Biochemist: This site mixes positively charged side chains with exposed hydrophobic ones, so a binder must cover greasy surface without stranding charges. The target is a tRNA-binding domain-containing protein from Actinomycetota, and the binder is a nanobody.

Target: MTNEQRKPDCDPTGFFDADIRVGRVLSVEEFPEARKPAYKLKADFGPVGILQTSAQITNYRPEDLKDRLVIGVVNLGRKRIAGFTSEFLVLGSYDADGLVHLLSPEDSATPGDVIG

Starting nanobody: QVQLVESGGGLVQAGGSLRLSCAASGFPFSSYSMAWFRRAPGKEREFVAAIDKIIGQTFYTDSVKGRFTISRDHAKNTVSLQMNSLRPEDTAVYYCAADSWGFEVSEPEDWEYWGQGTRVTVSA

Co-folded model of the target and the binder:
Amino acid sequence: MTNEQRKPDCDPTGFFDADIRVGRVLSVEEFPEARKPAYKLKADFGPVGILQTSAQITNYRPEDLKDRLVIGVVNLGRKRIAGFTSEFLVLGSYDADGLVHLLSPEDSATPGDVIG
Amino acid sequence: QVQLVESGGGLVQAGGSLRLSCAASGFPFSSYSMAWFRRAPGKEREFVAAIDKIIGQTFYTDSVKGRFTISRDHAKNTVSLQMNSLRPEDTAVYYCAADSWGFEVSEPEDWEYWGQGTRVTVSA
Repeated sequence: MTNEQRKPDCDPTGFFDADIRVGRVLSVEEFPEARKPAYKLKADFGPVGILQTSAQITNYRPEDLKDRLVIGVVNLGRKRIAGFTSEFLVLGSYDADGLVHLLSPEDSATPGDVIG
Repeated sequence: QVQLVESGGGLVQAGGSLRLSCAASGFPFSSYSMAWFRRAPGKEREFVAAIDKIIGQTFYTDSVKGRFTISRDHAKNTVSLQMNSLRPEDTAVYYCAADSWGFEVSEPEDWEYWGQGTRVTVSA
């Protein structure tokens, strides 16, 4: 499937089983072991805890990411990538050039808030 | 019950072409990124090419850029590797791999599922 076609209909549980939360970026580090430019992130998800991930969002400067509110999926388990363990997926959209644009909640959102 | 079955390997002269195919079953094909790795005699598996599940972006190791093309067919649940301008150093067992995280990963241990491999031999 490509982004030109709507995916087949799915059972709504496929969406609602994902635990999607507001997080706040605490730290941004370079990830030189990654094949493409990427950062290692830690984010505070409130009651869920502090989780880490890697993301190909080097189109952002680290100072623009720190303290930023993001949206993450926090219940997909753990994934090792180039020796680093990712614990969540940060959400964004892809533009025509393949660059990621982060999803962000309104400023009144709080780390740990449920997305639904 | 996940299965990845490679085909299309064989013996070919340097400068020739081969097309590898990998038939996938037992998982929602569109939800997985697909890759080809290879293992040359006496070496460890190395990344060759990948196609991501999100936008179909392709990635290649430097030594095959411009010569190899990865593609996928959602109707047939297959991923293919077109290999042109083959060189003796391309001789290897080629493996199909699949991963649900959709992330760029280059290490074999980062991939969830593997085929049994198909042998490609490029004669001088």

Structural biologist: All structures and outcomes here are computed, not measured. Each round mutates the best design so far and is judged against it. Numbering runs sequentially along each chain, not by an antibody scheme.

Biochemist: How does tryptophan 101 to isoleucine, in CDR3, change binding?

Structural biologist: Trp101 rests against the target's Leu76, Lys79 and Leu89. The mutation sharply erodes predicted binding. No reliable complex emerges; isoleucine probably cannot cover that patch as the broad ring does.

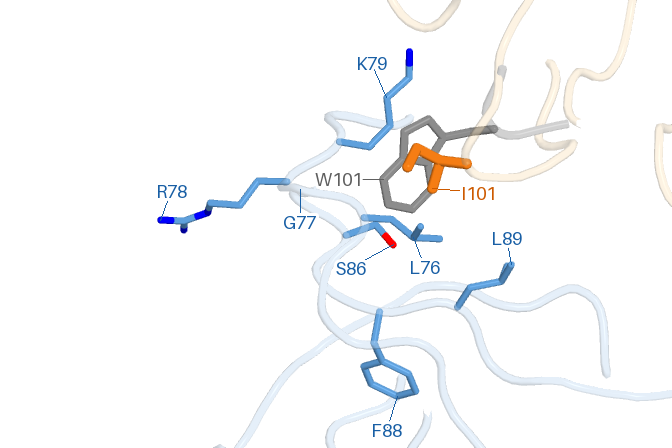
Tryptophan 101 (gray) to isoleucine (orange), with target Leu76, Lys79 and Leu89 (blue). Dashes in these pictures mark polar contacts in a single prediction; only those that persist from model to model count as bonds in the text.

Biochemist: Do isoleucine 54 to phenylalanine and glutamate 104 to isoleucine make a stronger binder or a weaker one?

Structural biologist: Ile54, in CDR2, touches target Tyr94; Glu104, in CDR3, touches target Lys36. The prediction is stronger, so both carry forward. Those contacts persist, and Ile104 adds a backbone hydrogen bond to target Gln56. That bond or aromatic packing could help, but neither mutation is isolated.

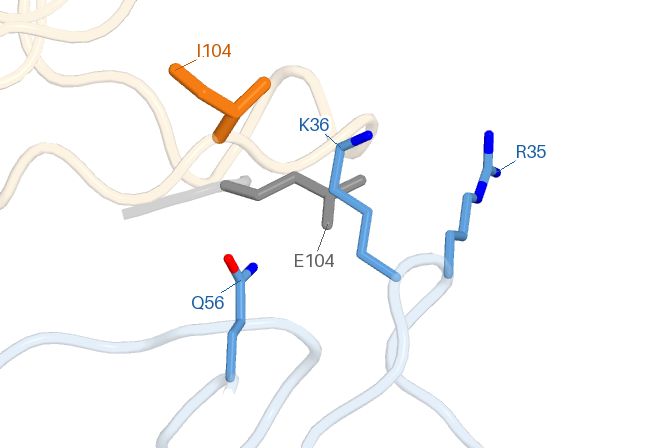
Glutamate 104 to isoleucine, with target Arg35, Lys36 and Gln56.

Biochemist: Do tryptophan 101 to glutamate, glutamate 107 to tyrosine and aspartate 110 to tyrosine improve or spoil binding?

Structural biologist: In CDR3, Trp101 covers target Leu76 and Lys79, Glu107 pairs with target Arg35, and Asp110 meets target Lys79, Ile81 and Ala82. Together the mutations badly spoil predicted binding. No dependable arrangement remains, and losing tryptophan may suffice to explain it.

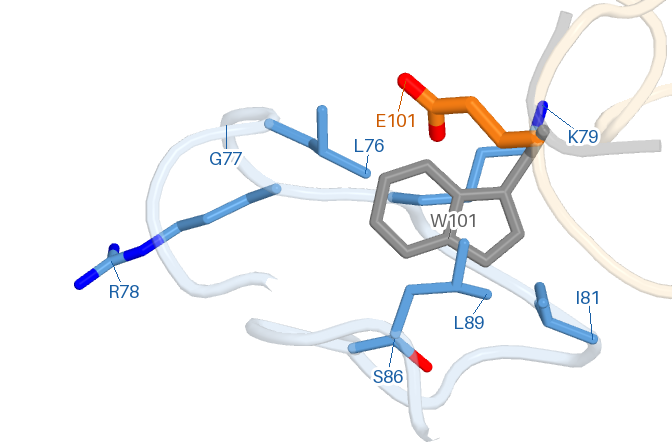
Tryptophan 101 to glutamate, overlaid on the earlier pose, with target Leu76 and Lys79.

Biochemist: What do tryptophan 101 to serine and valine 105 to methionine do?

Structural biologist: Trp101 lies against target Leu76 and Lys79, while Val105 grazes target Gln56 and Ile81. Modelled binding erodes severely. The nanobody's placement becomes uncertain, plausibly from the missing ring, though methionine may contribute.

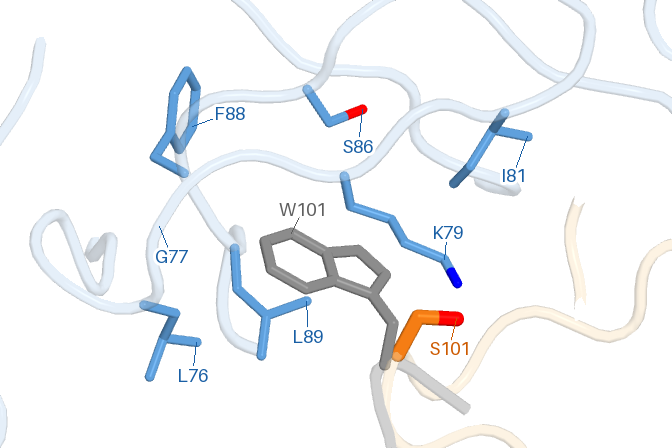
Tryptophan 101 to serine, overlaid on the earlier pose, with target Leu76 and Lys79.

Biochemist: Is glutamate 107 to tyrosine alone stronger or weaker?

Structural biologist: Glu107 forms a salt bridge with target Arg35 and touches target Ala82. Predicted binding is about equivalent, so glutamate stays. Tyrosine hydrogen-bonds to the backbone of target Glu33, perhaps offsetting the lost bridge.

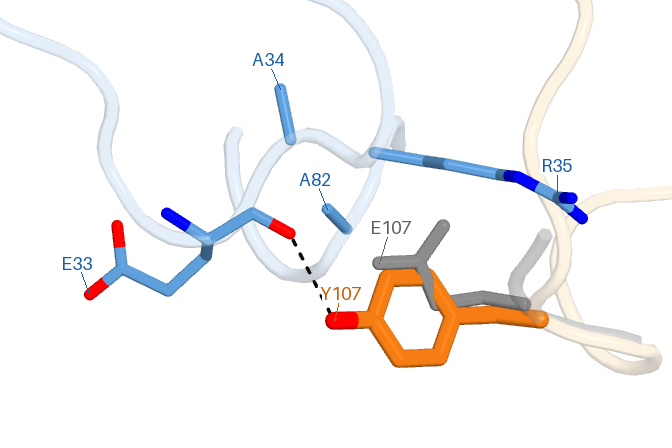
Glutamate 107 to tyrosine, with target Glu33, Arg35 and Ala82.

Biochemist: Does lysine 53 to serine help or hurt?

Structural biologist: Lys53, in CDR2, makes no consistent contact with the target. The mutation tends to spoil predicted binding. No clear binding mode remains, and the contacts don't explain why.

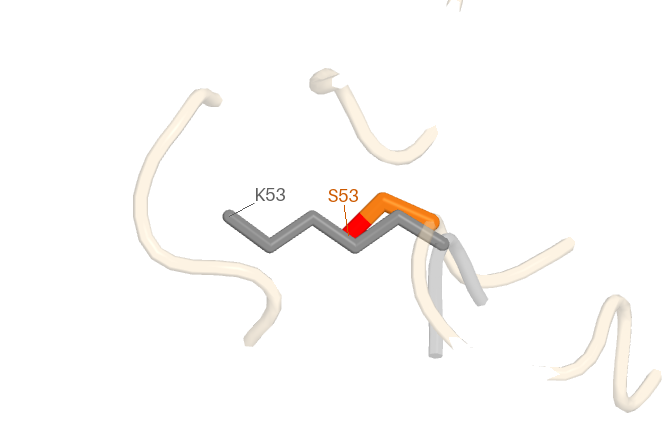
Lysine 53 to serine, with no target residue close enough to draw.

Biochemist: What about tryptophan 101 to methionine, phenylalanine 103 to tyrosine and isoleucine 104 to leucine?

Structural biologist: Trp101 meets target Leu76 and Lys79, Phe103 target Leu89, and Ile104 target Lys36 and Gln56. Computed binding falls steeply. There is no trustworthy structure; flexible methionine may replace a flat ring poorly, but the effects cannot be separated.

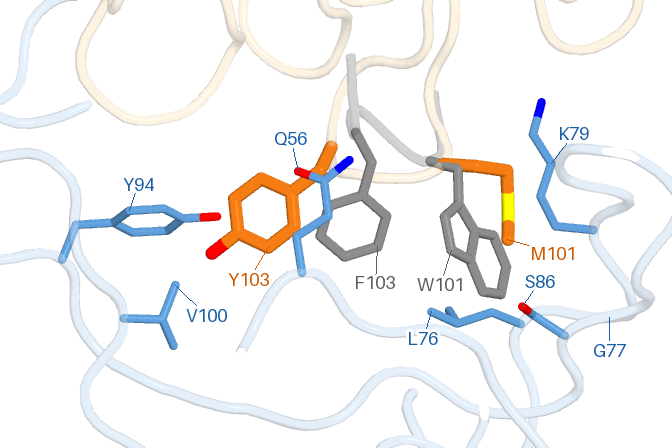
Phenylalanine 103 to tyrosine and tryptophan 101 to methionine, overlaid on the earlier pose, with target Gln56, Lys79 and Tyr94.

Biochemist: Does glycine 102 to proline give a stronger binder or a weaker one?

Structural biologist: Gly102 has no regular partner on the target. The variant is predicted stronger and is kept. Proline reaches target Leu89, although Trp101 leaves target Leu76. Added nonpolar contact and a stiffer CDR3 are plausible reasons.

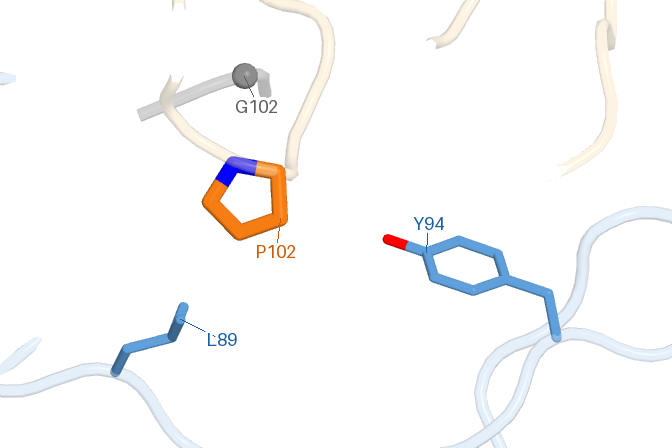
Glycine 102 to proline, with target Leu89 and Tyr94.

Biochemist: Does phenylalanine 54 to tryptophan improve or spoil things?

Structural biologist: Phe54 leans on target Tyr94. The mutation tends to spoil modelled binding. Tryptophan keeps that contact and even adds a hydrogen bond, so the contacts don't explain the loss; perhaps its bulk fits less comfortably.

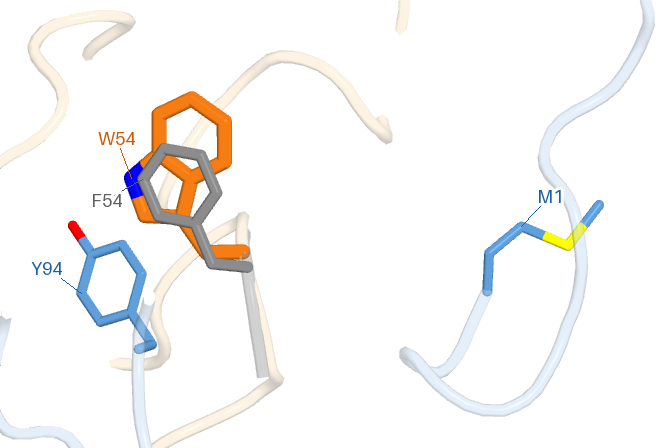
Phenylalanine 54 to tryptophan, with target Met1 and Tyr94.

Biochemist: How does phenylalanine 103 to glycine change binding?

Structural biologist: Phe103 currently touches target Ala55 and Gln56. The mutation boosts predicted binding and carries forward. Glycine only brushes target Gln56, but Trp101 regains target Leu76, suggesting that the ring sits awkwardly in this version of the loop.

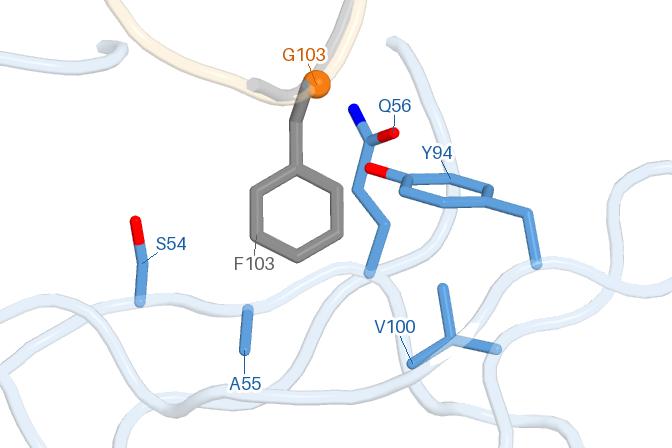
Phenylalanine 103 to glycine, with target Ser54, Ala55 and Gln56.

Biochemist: Take isoleucine 55 to histidine, tryptophan 101 to tyrosine and serine 106 to aspartate. Stronger or weaker?

Structural biologist: Ile55 touches target Tyr94, Trp101 covers target Leu76, Lys79 and Leu89, and Ser106's backbone hydrogen-bonds to target Arg35. The prediction is much weaker, without a convincing complex. Tyrosine may be too small here, though any of the three could contribute.

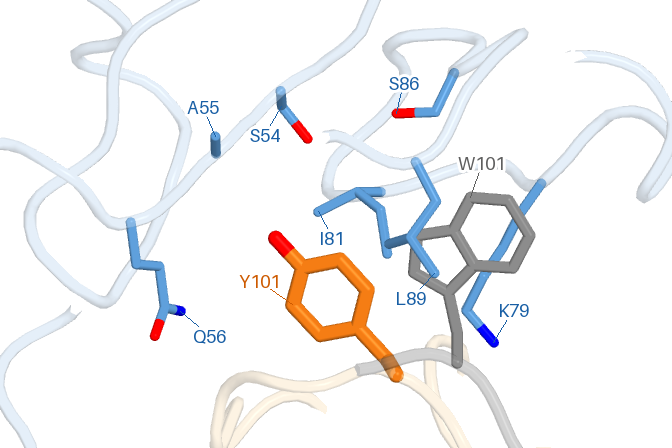
Tryptophan 101 to tyrosine, with target Lys79, Ile81 and Leu89.

Biochemist: Does valine 105 to threonine improve or spoil binding?

Structural biologist: Val105 sits against target Ile81. The change is expected to spoil it. Threonine keeps the contact, but Ser106 loses its backbone bond to target Arg35. A hydroxyl may be unwelcome beside that hydrophobic surface.

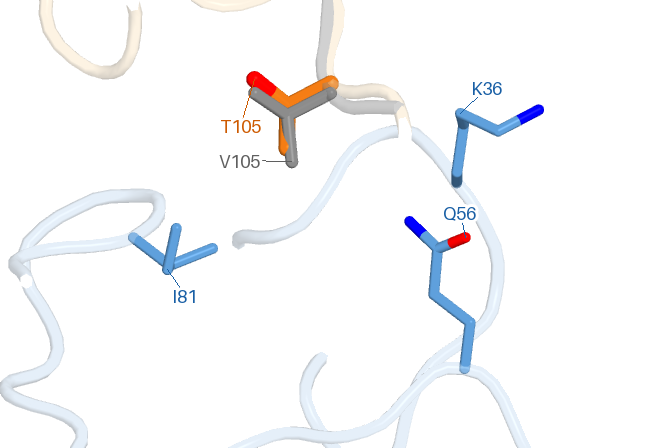
Valine 105 to threonine, with target Lys36, Gln56 and Ile81.

Biochemist: What does aspartate 99 to lysine do?

Structural biologist: Asp99, in CDR3, forms a salt bridge with target Lys79. The mutation greatly erodes predicted binding. The nanobody has no reliable placement, probably because repulsion replaces attraction.

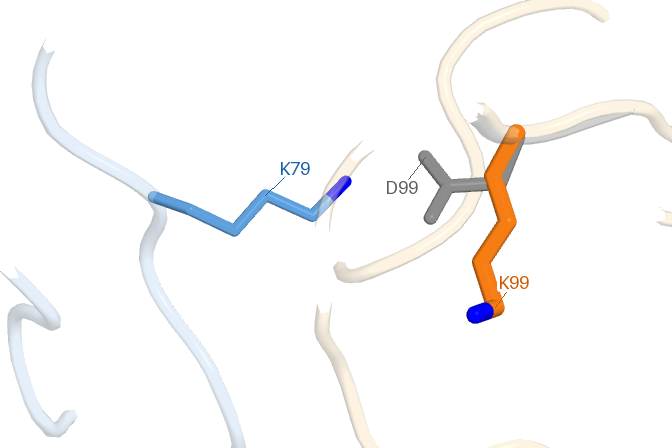
Aspartate 99 to lysine, overlaid on the earlier pose, with target Lys79.

Biochemist: Are glycine 103 to phenylalanine, valine 105 to glycine and glutamate 107 to tyrosine stronger or weaker together?

Structural biologist: Gly103 skims target Gln56, Val105 touches target Ile81, and Glu107 meets target Arg35 and Ala82. The combination is predicted stronger and becomes the best design so far. Phe103 now nestles among target Phe31, Ala34, Ala38, Ser54, Ala55, Gln56 and Ile81. Tyr107 hydrogen-bonds to target Arg35 and the backbone of target Glu33, while Gly105 grazes target Lys36. Removing valine may make room for the ring, but no mutation earns the credit alone.

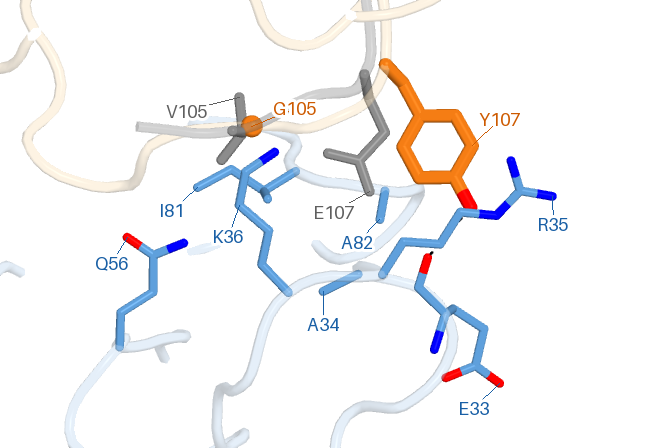
Glutamate 107 to tyrosine and valine 105 to glycine, with target Glu33, Arg35, Lys36 and Ile81.

Biochemist: Do phenylalanine 103 to glycine and serine 106 to isoleucine help or hurt?

Structural biologist: Phe103 fills that pocket; Ser106 hydrogen-bonds to target Lys36 and the backbone of target Ala34. Predicted binding suffers badly. Glycine makes no lasting contact, and isoleucine lies against target Arg35 without those bonds. Both losses may matter.

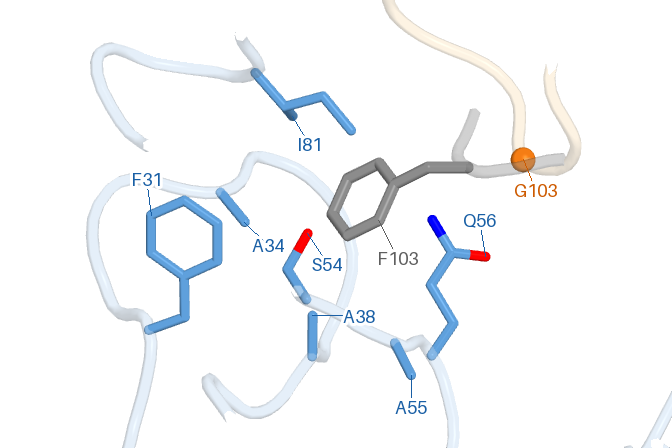
Phenylalanine 103 to glycine, with target Phe31, Ala38 and Ile81.

Biochemist: How does aspartate 110 to arginine change binding?

Structural biologist: Asp110 touches target Ile81 and hydrogen-bonds with target Lys79 and the backbone of target Ala82. Computed binding erodes sharply, leaving no credible complex. A long cation probably cannot replace a short hydrogen-bond acceptor beside this basic stretch.

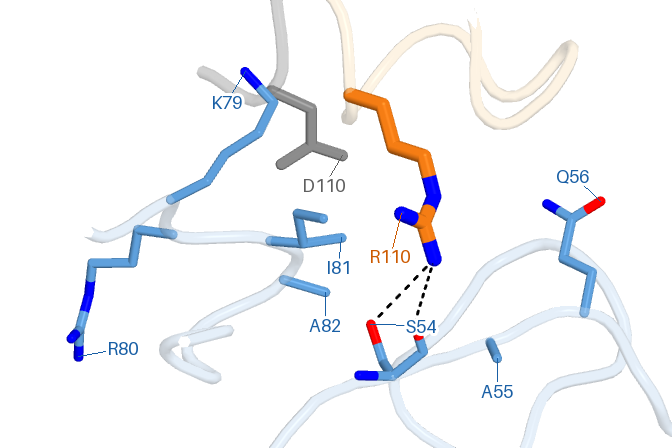
Aspartate 110 to arginine, with target Lys79, Arg80, Ile81 and Ala82.

Biochemist: And phenylalanine 103 to leucine with serine 106 to arginine: stronger or weaker?

Structural biologist: Phe103 occupies the pocket, and Ser106 bonds to target Ala34 and Lys36. The prediction is far weaker, with no settled binding mode. Leucine may underfill the pocket, or arginine may repel the target's nearby positive charges.

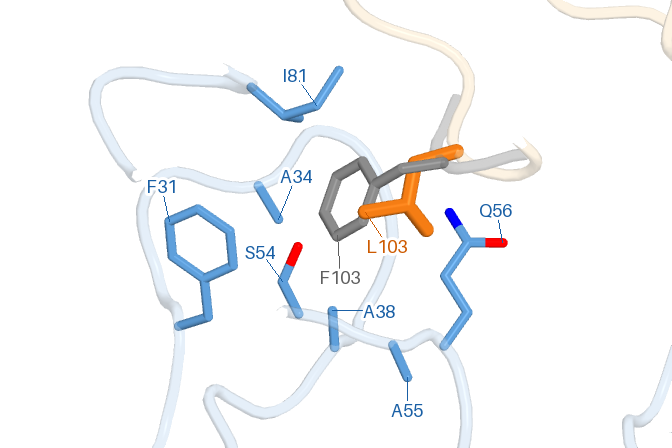
Phenylalanine 103 to leucine, with target Phe31, Ala55 and Ile81.

Biochemist: Does phenylalanine 103 to serine alone improve or spoil binding?

Structural biologist: The ring contacts target Phe31, Ile81 and their pocket neighbours. Replacing it severely spoils modelled binding. Serine touches only target Gln56, suggesting that this version of the loop depends on filling the pocket.

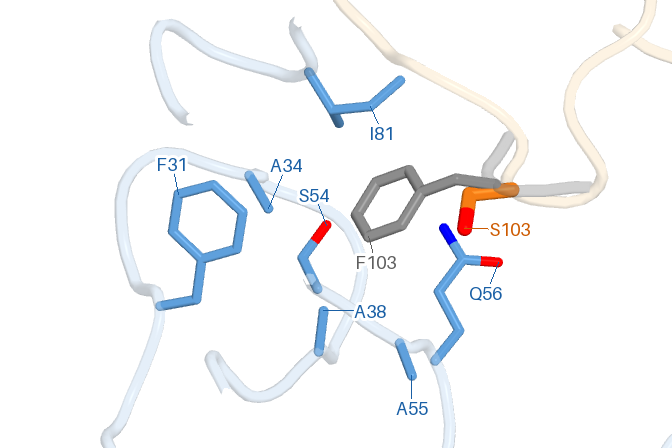
Phenylalanine 103 to serine, with target Phe31, Gln56 and Ile81.

Biochemist: What does isoleucine 104 to serine do?

Structural biologist: Ile104 lies along target Lys36, and its backbone bonds to target Gln56. Predicted binding drops steeply. Serine's backbone bonds to target Arg35 instead, and Phe103 loses target Phe31, so a larger side chain may help position the loop.

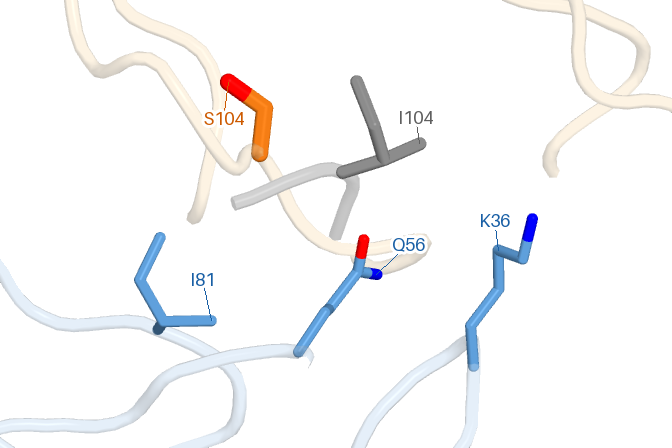
Isoleucine 104 to serine, with target Lys36, Gln56 and Ile81.

Biochemist: Which design is best overall?

Structural biologist: The one from round fourteen, with a confidently modelled interface and far better predicted binding than the start. It carries Phe54, Pro102, Ile104, Gly105 and Tyr107, with Phe103 restored.

Its sequence: QVQLVESGGGLVQAGGSLRLSCAASGFPFSSYSMAWFRRAPGKEREFVAAIDKFIGQTFYTDSVKGRFTISRDHAKNTVSLQMNSLRPEDTAVYYCAADSWPFIGSYPEDWEYWGQGTRVTVSA

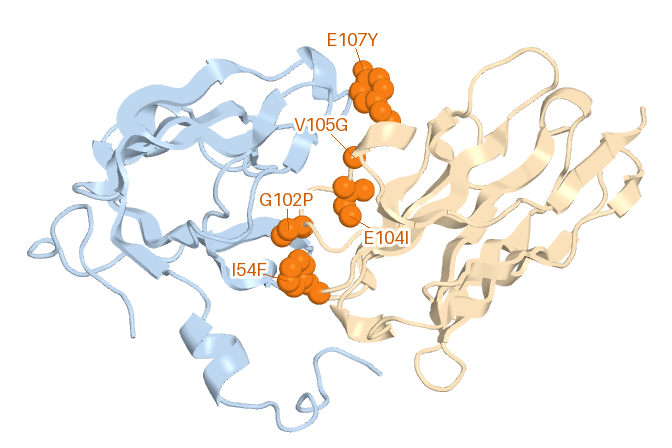
The final complex, with the target pale blue, the nanobody pale orange and side chains differing from the start as orange spheres.

Biochemist: So what does this target want from a binder?

Structural biologist: The predictions favor a CDR3 with a hydrophobic centre and acidic flanks. Trp101 covers target Leu76, Lys79 and Leu89, Pro102 adds nonpolar contact, and Ile104 lies along target Lys36. Phe103 fills the pocket by target Phe31 when accompanied by Gly105 and Tyr107. Asp99 pairs with target Lys79, while Asp110 and small, polar Ser106 supply hydrogen bonds. In CDR2, hydrophobic Phe54 and Ile55 meet target Tyr94.

They disfavor replacing Trp101 or Lys53, positive charge at binder positions 99 and 110, tryptophan at 54, and serine at 104 or threonine at 105. They also favor judging a residue with its neighbours: the ring at 103 is dispensable in one loop and central in another.